Researcher: How does a small protein grip a surface where exposed aromatic rings lie among charged side chains and open backbone edges? That is the problem at this site on a Mut7-C RNAse domain-containing protein from Planctomycetota.

The target sequence is: MISKSLKFIADAMLGRLAKWLRILGYDVVYEPSISDDALIARALRDDRIILSMDKKLIERISAKNSLYIKDSNYKEQLKQVITYYNIDYKTNIFTRCLVCNRSLDTIHKEKIQDKVFPYVYSIQDKFHICQQCNRIYWAGTHRINIVEKLNEILKDINLECI

The starting minibinder, of 87 residues, is: MLSKEELVKILTEKLIEQMKKSLTDDGNPFAVNREPFKGVEERAMEKMREMGYSEKEVSEIYMEANKRYVEYRLERFEESESNSKSN

Predicted starting complex, target first:
């Protein structure tokens, strides 16, 4: 498996979009207090695509790798990004920490018994960890619900009858 | 005397209160960091033992409260996704 090369940075108004792109496995910087100048500088330094609802930010020529986000609804925003960049929304889903924006690591169940609620430990066999914040991730019914929501959001986009 | 069901509800509520007080829940339904909750859990288990519940009963009440807390987080996430237009 080769990691995706696309990296993003989202302006302060796009927090939910950033979270959903992280759910899909994409590296998205989101720092709501970042200034426009710092956001652009970081995008250039890290080769990141700028996602923003601010036309004046987008129109500054230095943001050549950018996308003006048209709609305030996160579902429409997600559709816009997926369609414009032909995003692979299946291969790397659930592989990234939603808080720290880092790739998750597999961890043996025996090593995390003390770190999760006993209920979760009793019903799950496969776990992942964020090495930065020590959050433990697991595959529960919530992942099924998320996949169903993604399918609903994307059903009216002709992305190759999936 | 509080019933097992009443204890489950109380502990579930205390876990929710701890989430809000500590600001440890960032709307992430996929993950858990249990550390901020251990104090609440330890105190609740000790109180149940003082009330005369067996270790098996304490474990059962605790497990059910954990389950309801996890379900609560998912329900809040799904409600937020249904009712919001975006950021």
């Amino acid at each position: 498996m080769i990691s995706k090369s696309l990296k993003f940075i989202a302006d302060a108004m796009l927090g939910r979009l950033a979270k959903w792109l992280r759910i899909l496995g994409y590296d998205v910087v989101y720092e709501p207090s970042i200034s426009d100048d710092a956001l652009i500088a970081r995008a250039l330094r890290d080769d990141r695509i700028i996602l923003s609802m601010d036309k004046k930010l987008i129109e500054r020529i230095s943001a050549k790798n950018s996308l003006y986000i048209k709609d305030s609804n996160y579902k429409e925003q997600l559709k816009q990004v997926i369609t414009y960049y032909n995003i692979d929304y299946k291969t790397n889903i659930f592989t990234r920490c939603l808080v720290c924006n880092r790739s998750l690591d597999t961890i043996h169940k025996e090593k995390i018994q003390d770190k999760v609620f006993p209920y979760v430990y009793s019903i799950q066999d496969k776990f992942h960890i964020c090495q930065q914040c020590n959050r433990i991730y697991w595959a529960g019914t919530h992942r099924i619900n998320i996949v169903e929501k993604l399918n609903e959001i994307l059903k009216d986009i002709n992305l190759e009858c999936i | 005397m509080l019933s097992k069901e009443e204890l489950v509800k109380i502990l579930t509520e205390k876990l929710i209160e701890q989430m809000k007080k500590s600001l440890t829940d960032d709307g992430n339904p996929f993950a858990v960091n249990r550390e901020p909750f251990k104090g609440v859990e330890e105190r609740a288990m000790e109180k149940m033992r003082e009330m005369g519940y067996s270790e098996k009963e304490v474990s059962e009440i605790y497990m059910e409260a954990n389950k309801r807390y996890v379900e609560y987080r998912l329900e809040r996430f799904e409600e937020s996704e249904s009712n919001s237009k975006s950021n």

Modeller: It has to cover nonpolar surface while finding partners for the polar groups it takes out of water. All structures and binding outcomes here are computed from modelled complexes, not measured. Each variant alters the binder's parent sequence, meaning the best design so far.

Researcher: Is binding gained or reduced with Arg34Gln?

Modeller: Reduced, in the prediction. This loop arginine hydrogen-bonds to the backbone of target Asp114 and lies against target Lys115, Val116 and Phe117. Glutamine makes a backbone bond to target Lys115 but loses the Asp114 and Phe117 contacts, so it probably covers too little of that loop. Arginine stays.

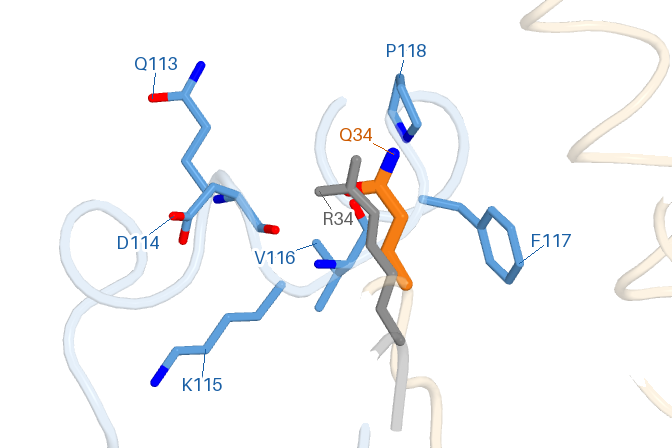
Arg34Gln beside target Gln113 through Pro118, with the old side chain gray, the new one orange and target residues blue. Only one of the repeated predictions is pictured each time, with dashes for its possible hydrogen bonds; a bond that most other predictions lack is treated as absent in the text.

Researcher: If we introduce Phe37Leu, should we expect the binder to improve?

Modeller: No, expect a decline. Both residues reach target Phe117 from the binder's second helix, so the contacts alone don't explain it. A ring may meet that aromatic partner more fully than leucine can.

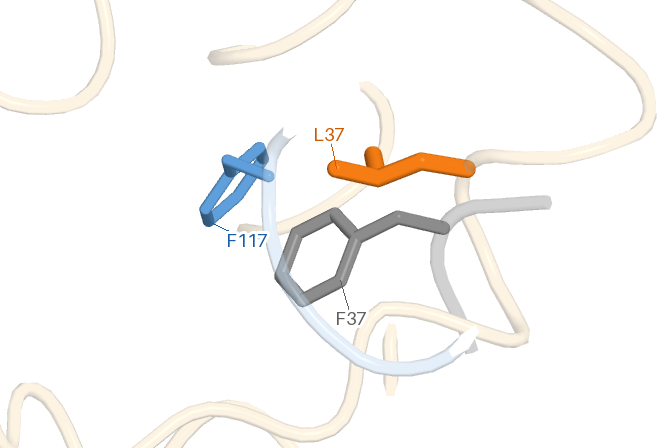
Phe37Leu beside target Phe117.

Researcher: Does Pro29Lys retain less affinity than the parent sequence?

Modeller: Yes, it is predicted to retain less. Either loop residue only grazes target His142. Elsewhere, binder Val70 gains contact with target Tyr119 and Val120, while binder Glu81 loses its hydrogen bond to target Tyr74. Proline restricts the backbone, so its value may lie in shaping the loop.

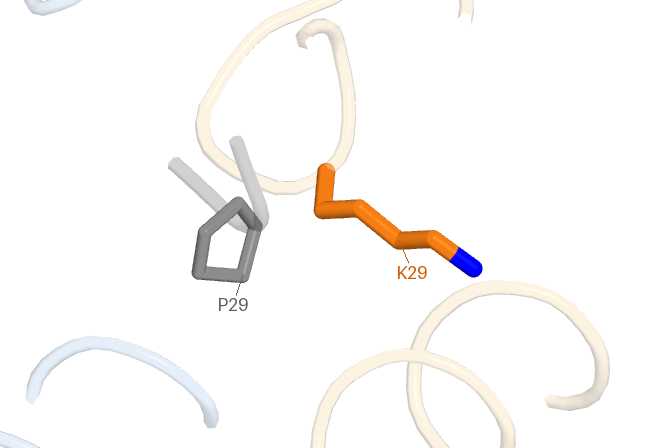
Pro29Lys, with no target residue near enough to show.

Researcher: Does Val70His+Ser84Glu improve recognition of the target?

Modeller: No, modelled recognition is essentially unaffected. In the third helix, histidine rests on target Tyr119, whereas valine only brushes target Val120. Position 84, in the binder's tail, makes glancing contacts either way. Binder Asn33 gains a hydrogen bond to the backbone of target Cys133, but the pair offers no net benefit and is not kept.

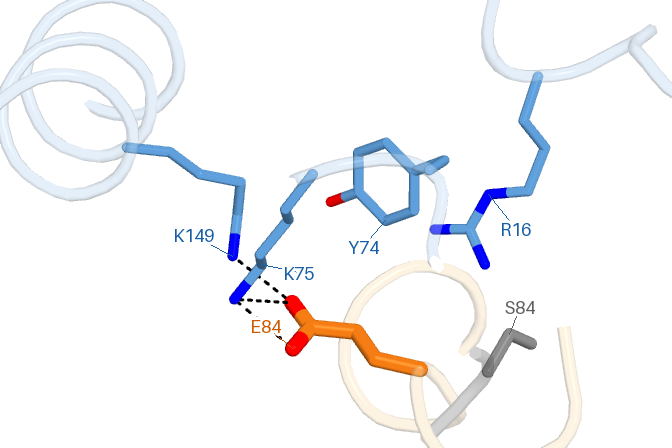
Ser84Glu near target Arg16, Tyr74, Lys75 and Lys149.

Researcher: If Asp26Asn+Pro29Lys is the only difference from the parent sequence, does binding remain the same?

Modeller: No, it is expected to decrease. In the parent's loop, Asp26 touches target Val99 and forms a salt bridge with target Arg135, which neutral asparagine cannot do. The variant has no reliably modelled position on the target, however, and Pro29Lys is unfavorable alone, so the share due to Asp26Asn is unknown.

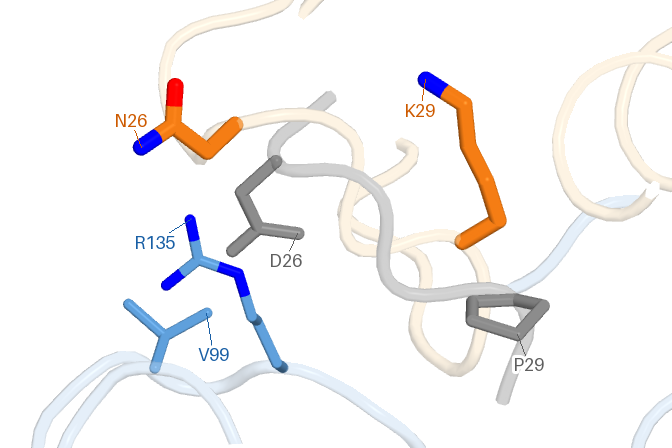
Asp26Asn+Pro29Lys with target Val99 and Arg135.

Researcher: Does Lys67Tyr gain binding or reduce it?

Modeller: It reduces predicted binding. The lysine, on the third helix, lies against target Tyr119. With tyrosine, the binder's placement is too uncertain to read contacts from. A rigid ring may fit poorly where a flexible chain sits, but that is conjecture.

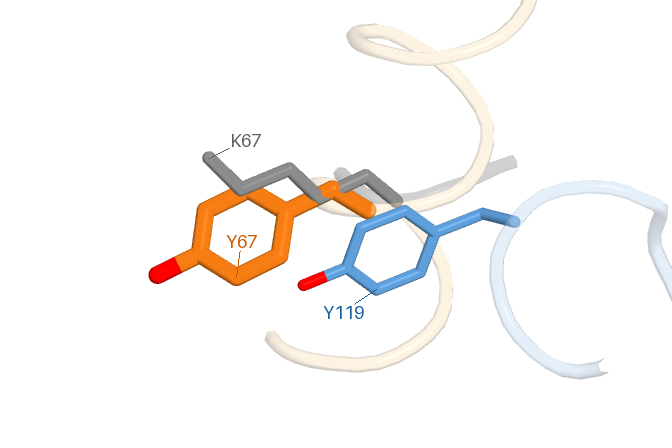
Lys67Tyr beside target Tyr119.

Researcher: Should we expect an improvement from Lys67Met?

Modeller: No, expect no meaningful change. Methionine keeps the contact with target Tyr119, suggesting that lysine's carbon chain matters more than its charge. Contacts shift elsewhere: binder Asp26 gains a backbone hydrogen bond to target Lys19, for example, while binder Asn28 loses its bond to target Tyr137. Lysine stays.

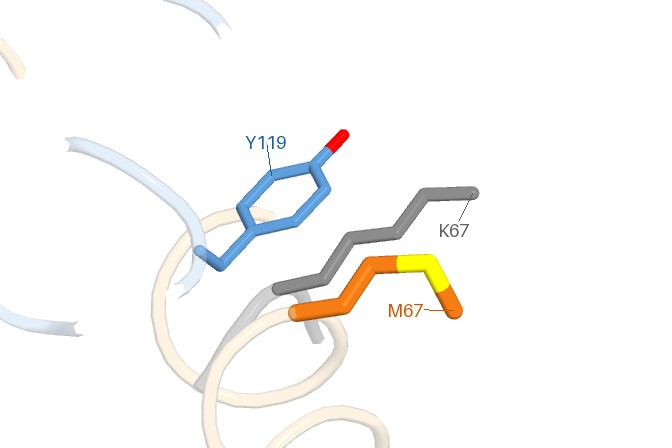
Lys67Met beside target Tyr119.

Researcher: Does Lys67Ile+Ser86Asp hold less affinity than the parent sequence?

Modeller: No, its computed affinity is about the same. Isoleucine also meets target Tyr119, consistent with an aliphatic chain being enough there. In the tail, serine skims target Ser72 and Asn73, and aspartate finds no lasting partner. Neither change is carried forward.

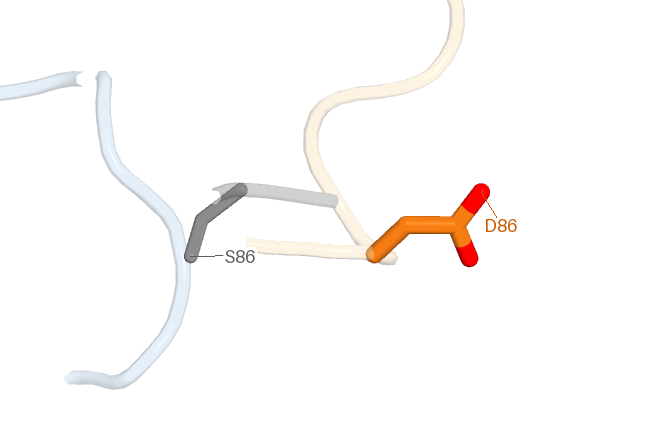
Ser86Asp, with the old binder overlaid on the new pose and no target residue near enough to show.

Researcher: Does Arg34Tyr confer better recognition?

Modeller: Yes, predicted recognition improves greatly. Tyrosine gives up arginine's hydrogen bond to the backbone of target Asp114 and lies along the whole stretch from Asp114 to Phe117. A broad, rigid ring plausibly covers this target loop better than arginine or glutamine does. Binder Leu15 also reaches target Phe117, although some contacts elsewhere lapse. This becomes the parent sequence.

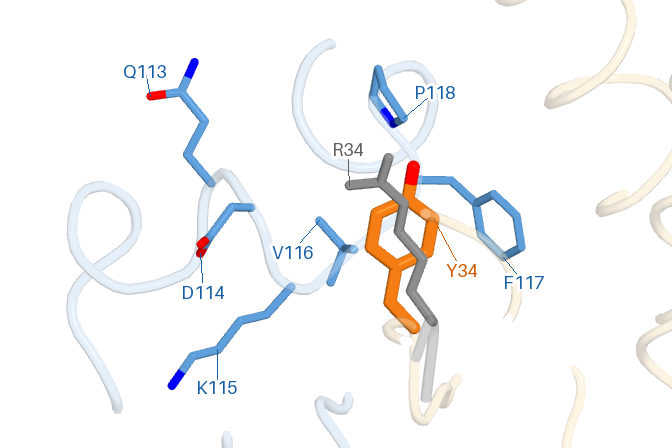
Arg34Tyr alongside target Gln113 through Pro118.

Researcher: With Phe30Gln as the only difference from that parent, does binding stay the same?

Modeller: No, it falls sharply in the prediction. This loop phenylalanine nestles against target Phe94, Ala139 and His142. Glutamine preserves the backbone pairing with target Trp138 and touches target Trp138, Gly140 and His142, but loses Phe94 and Ala139. A polar amide seems a poor substitute on this largely nonpolar patch.

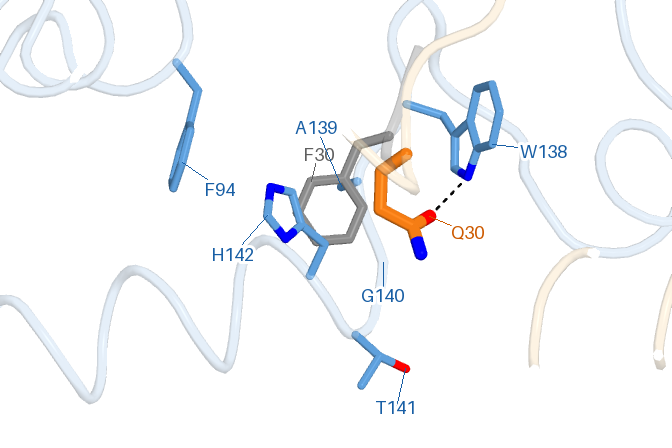
Phe30Gln among target Phe94 and Trp138 through His142.

Researcher: Is binding gained or lost with Pro29Ser?

Modeller: Lost, by a large predicted margin. Proline hardly reaches target Trp138, and serine has no stable contact. Nearby, binder Asp26 and Asn28 lose their packing against target Val99 and Leu98, respectively. Since lysine also fares worse here, proline probably serves to hold the loop in shape.

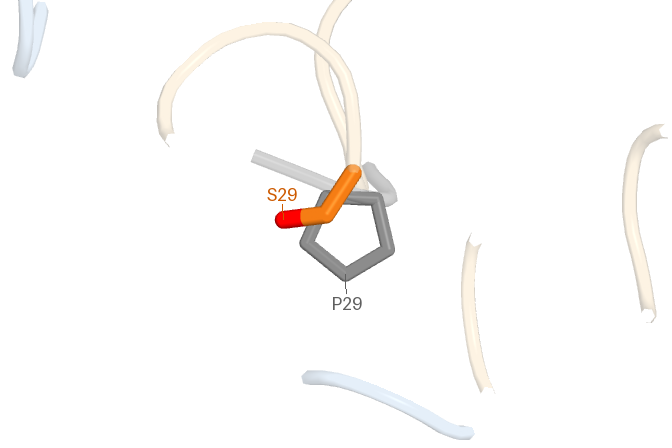
Pro29Ser, with no target residue close enough to appear.

Researcher: If we introduce Thr24Gln, should the binder improve?

Modeller: Yes, improvement is expected. The local contacts don't explain it: this loop threonine hydrogen-bonds to target Arg135, which glutamine merely brushes. However, binder Asn28 regains its bond to target Tyr137, and binder Ala31 and Leu74 settle back against target Arg135 and His142, respectively. The loop may seat better overall. Gln24 joins Tyr34 in the parent sequence.

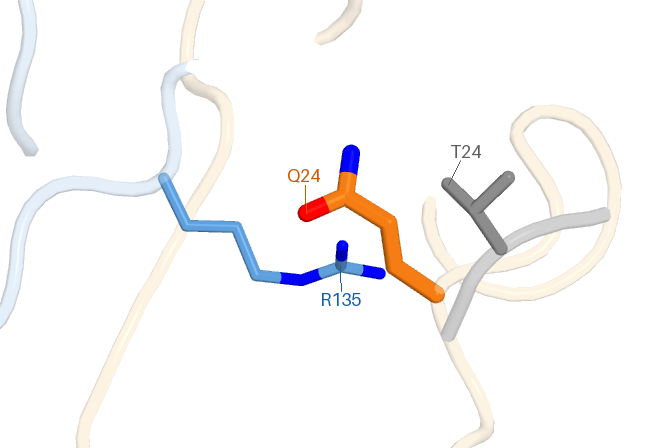
Thr24Gln near target Arg135, with the old binder overlaid on the new pose.

Researcher: Does Asn66Ile retain less affinity than this parent?

Modeller: No, modelled affinity is about equal. From the third helix, asparagine contacts target Phe117 and Tyr119 and hydrogen-bonds to the latter's backbone. Isoleucine trades that bond for contact with target Pro118, and the effects may cancel. Asparagine stays.

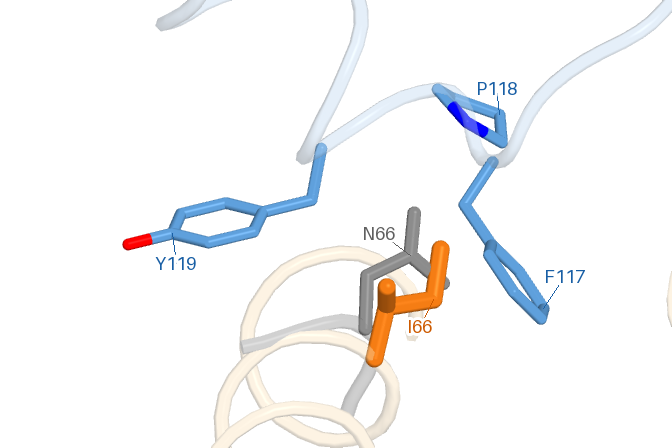
Asn66Ile beside target Phe117, Pro118 and Tyr119.

Researcher: Does Glu81Ile improve recognition?

Modeller: No, predicted recognition worsens greatly. This third-helix glutamate forms salt bridges with target Arg16 and Lys19 and hydrogen bonds with target Trp20 and Tyr74. Isoleucine still touches target Lys19 and Trp20, with a backbone bond to the latter, but cannot pair with the positive charges. That is the likely cost.

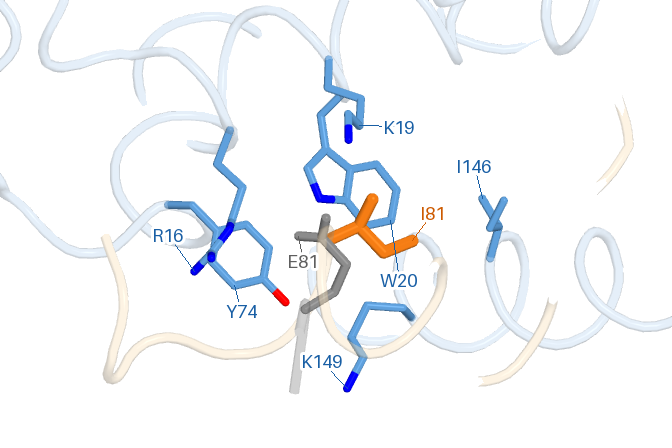
Glu81Ile among target Arg16, Lys19, Trp20 and Tyr74.

Researcher: If only Leu23Gly+Tyr62Asn separates a variant from the parent sequence, is binding the same?

Modeller: No, it is predicted to increase. Loop position 23 scarcely meets target Arg135 either way, and third-helix position 62 loses most of its contact with target Pro118. Meanwhile, binder Phe30 gains packing against target Ala139, and binder Glu81 against target Arg16. Smaller side chains may let the binder settle, though neither change can be credited alone. Both are carried forward.

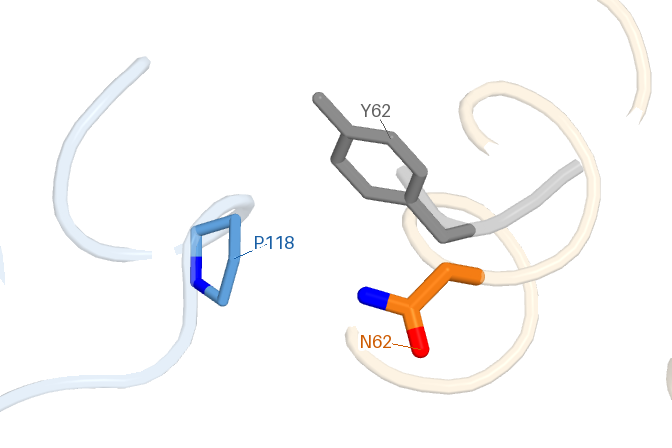
Tyr62Asn beside target Pro118.

Researcher: Is binding gained or reduced with Val32Tyr?

Modeller: Greatly reduced, by prediction. Both loop residues touch target Val116, Phe117 and Trp138 and pair with the backbone of target Ile136. Tyrosine even adds a hydrogen bond to the backbone of target Phe117. Yet binder Phe30, Ala31 and Glu81 lose packing against target Ala139, Arg135 and Arg16, respectively, suggesting that the larger ring pushes other parts out of place.

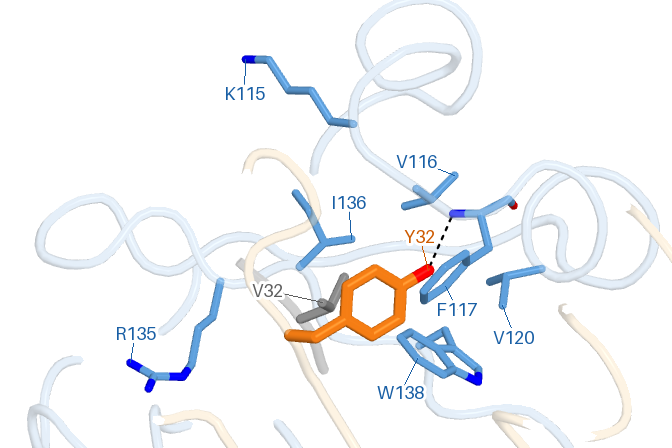
Val32Tyr among target Val116, Phe117, Ile136 and Trp138.

Researcher: Should we expect Ser84Pro to improve the binder?

Modeller: No, expect much the same binding. A hydrogen bond from the tail to target Asn73 gives way to packing against the same residue, apparently an even exchange. Serine stays.

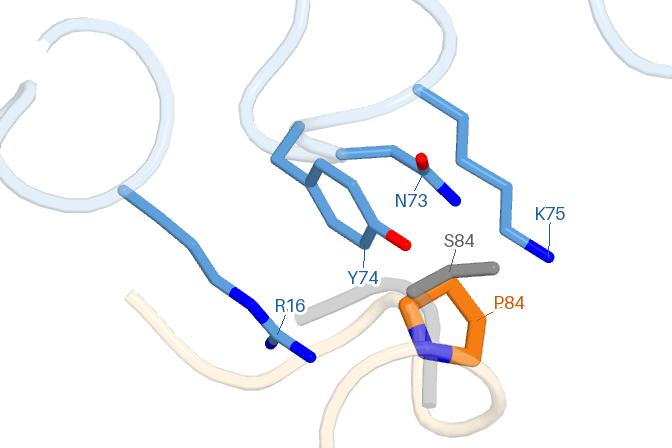
Ser84Pro near target Arg16, Asn73, Tyr74 and Lys75.

Researcher: Does Tyr34Phe confer improved recognition?

Modeller: No, computed recognition is about unchanged. Phenylalanine loses the contact with target Asp114 but still covers target Lys115, Val116 and Phe117. This suggests that the ring supplies the benefit and the hydroxyl is dispensable. Tyrosine stays.

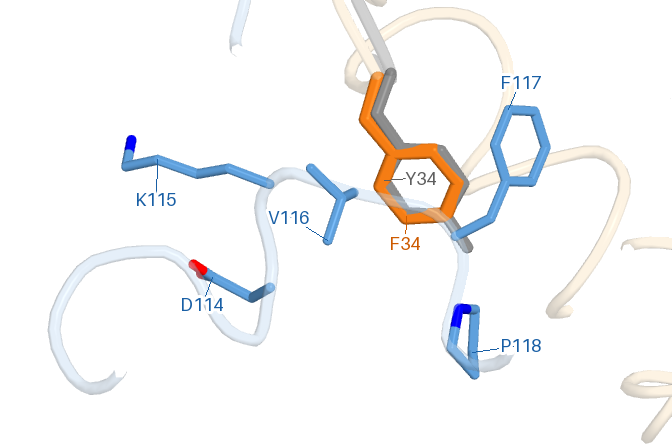
Tyr34Phe alongside target Asp114 through Pro118.

Researcher: Which design ranks highest overall?

Modeller: The one carrying Leu23Gly+Thr24Gln+Arg34Tyr+Tyr62Asn. It is predicted to bind far better than the start, and its interface is modelled with confidence.

Its sequence is: MLSKEELVKILTEKLIEQMKKSGQDDGNPFAVNYEPFKGVEERAMEKMREMGYSEKEVSEINMEANKRYVEYRLERFEESESNSKSN

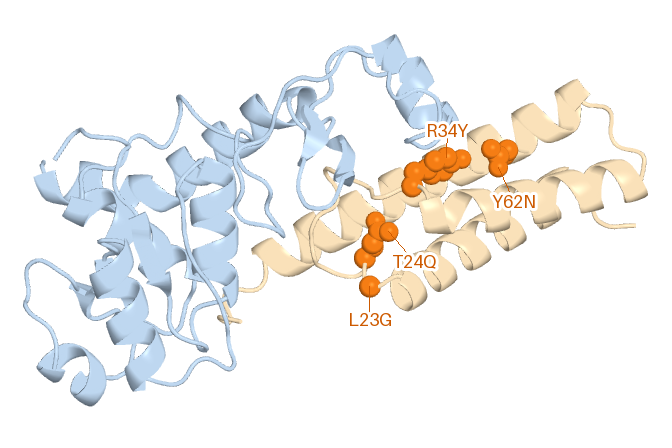
The whole final complex, with the target pale blue, the binder pale orange and side chains that differ from the start as orange spheres.

Researcher: What does this target want from a binder?

Modeller: The predictions favor aromatic rings at three binder positions: 34 along target Lys115 to Phe117, 37 against target Phe117, and 30 by target Phe94 and His142. They favor a compact valine at 32, where the binder's loop pairs with the target's backbone, and proline at 29, probably for loop shape. Glutamate at 81 suits the positive patch around target Arg16 and Lys19. Binder Asp26 pairs with target Arg135, though its separate worth is unresolved.

Glutamine at 24 is also favored, as is glycine at 23 together with asparagine at 62, despite little direct contact. Binder positions 66 and 84 tolerate the alternatives tried, and 67 accepts aliphatic chains. The predictions argue against tyrosine at 32 or 67, glutamine at 30 or 34, leucine at 37, replacing Pro29, and trading the charge at 81 for a hydrophobic side chain.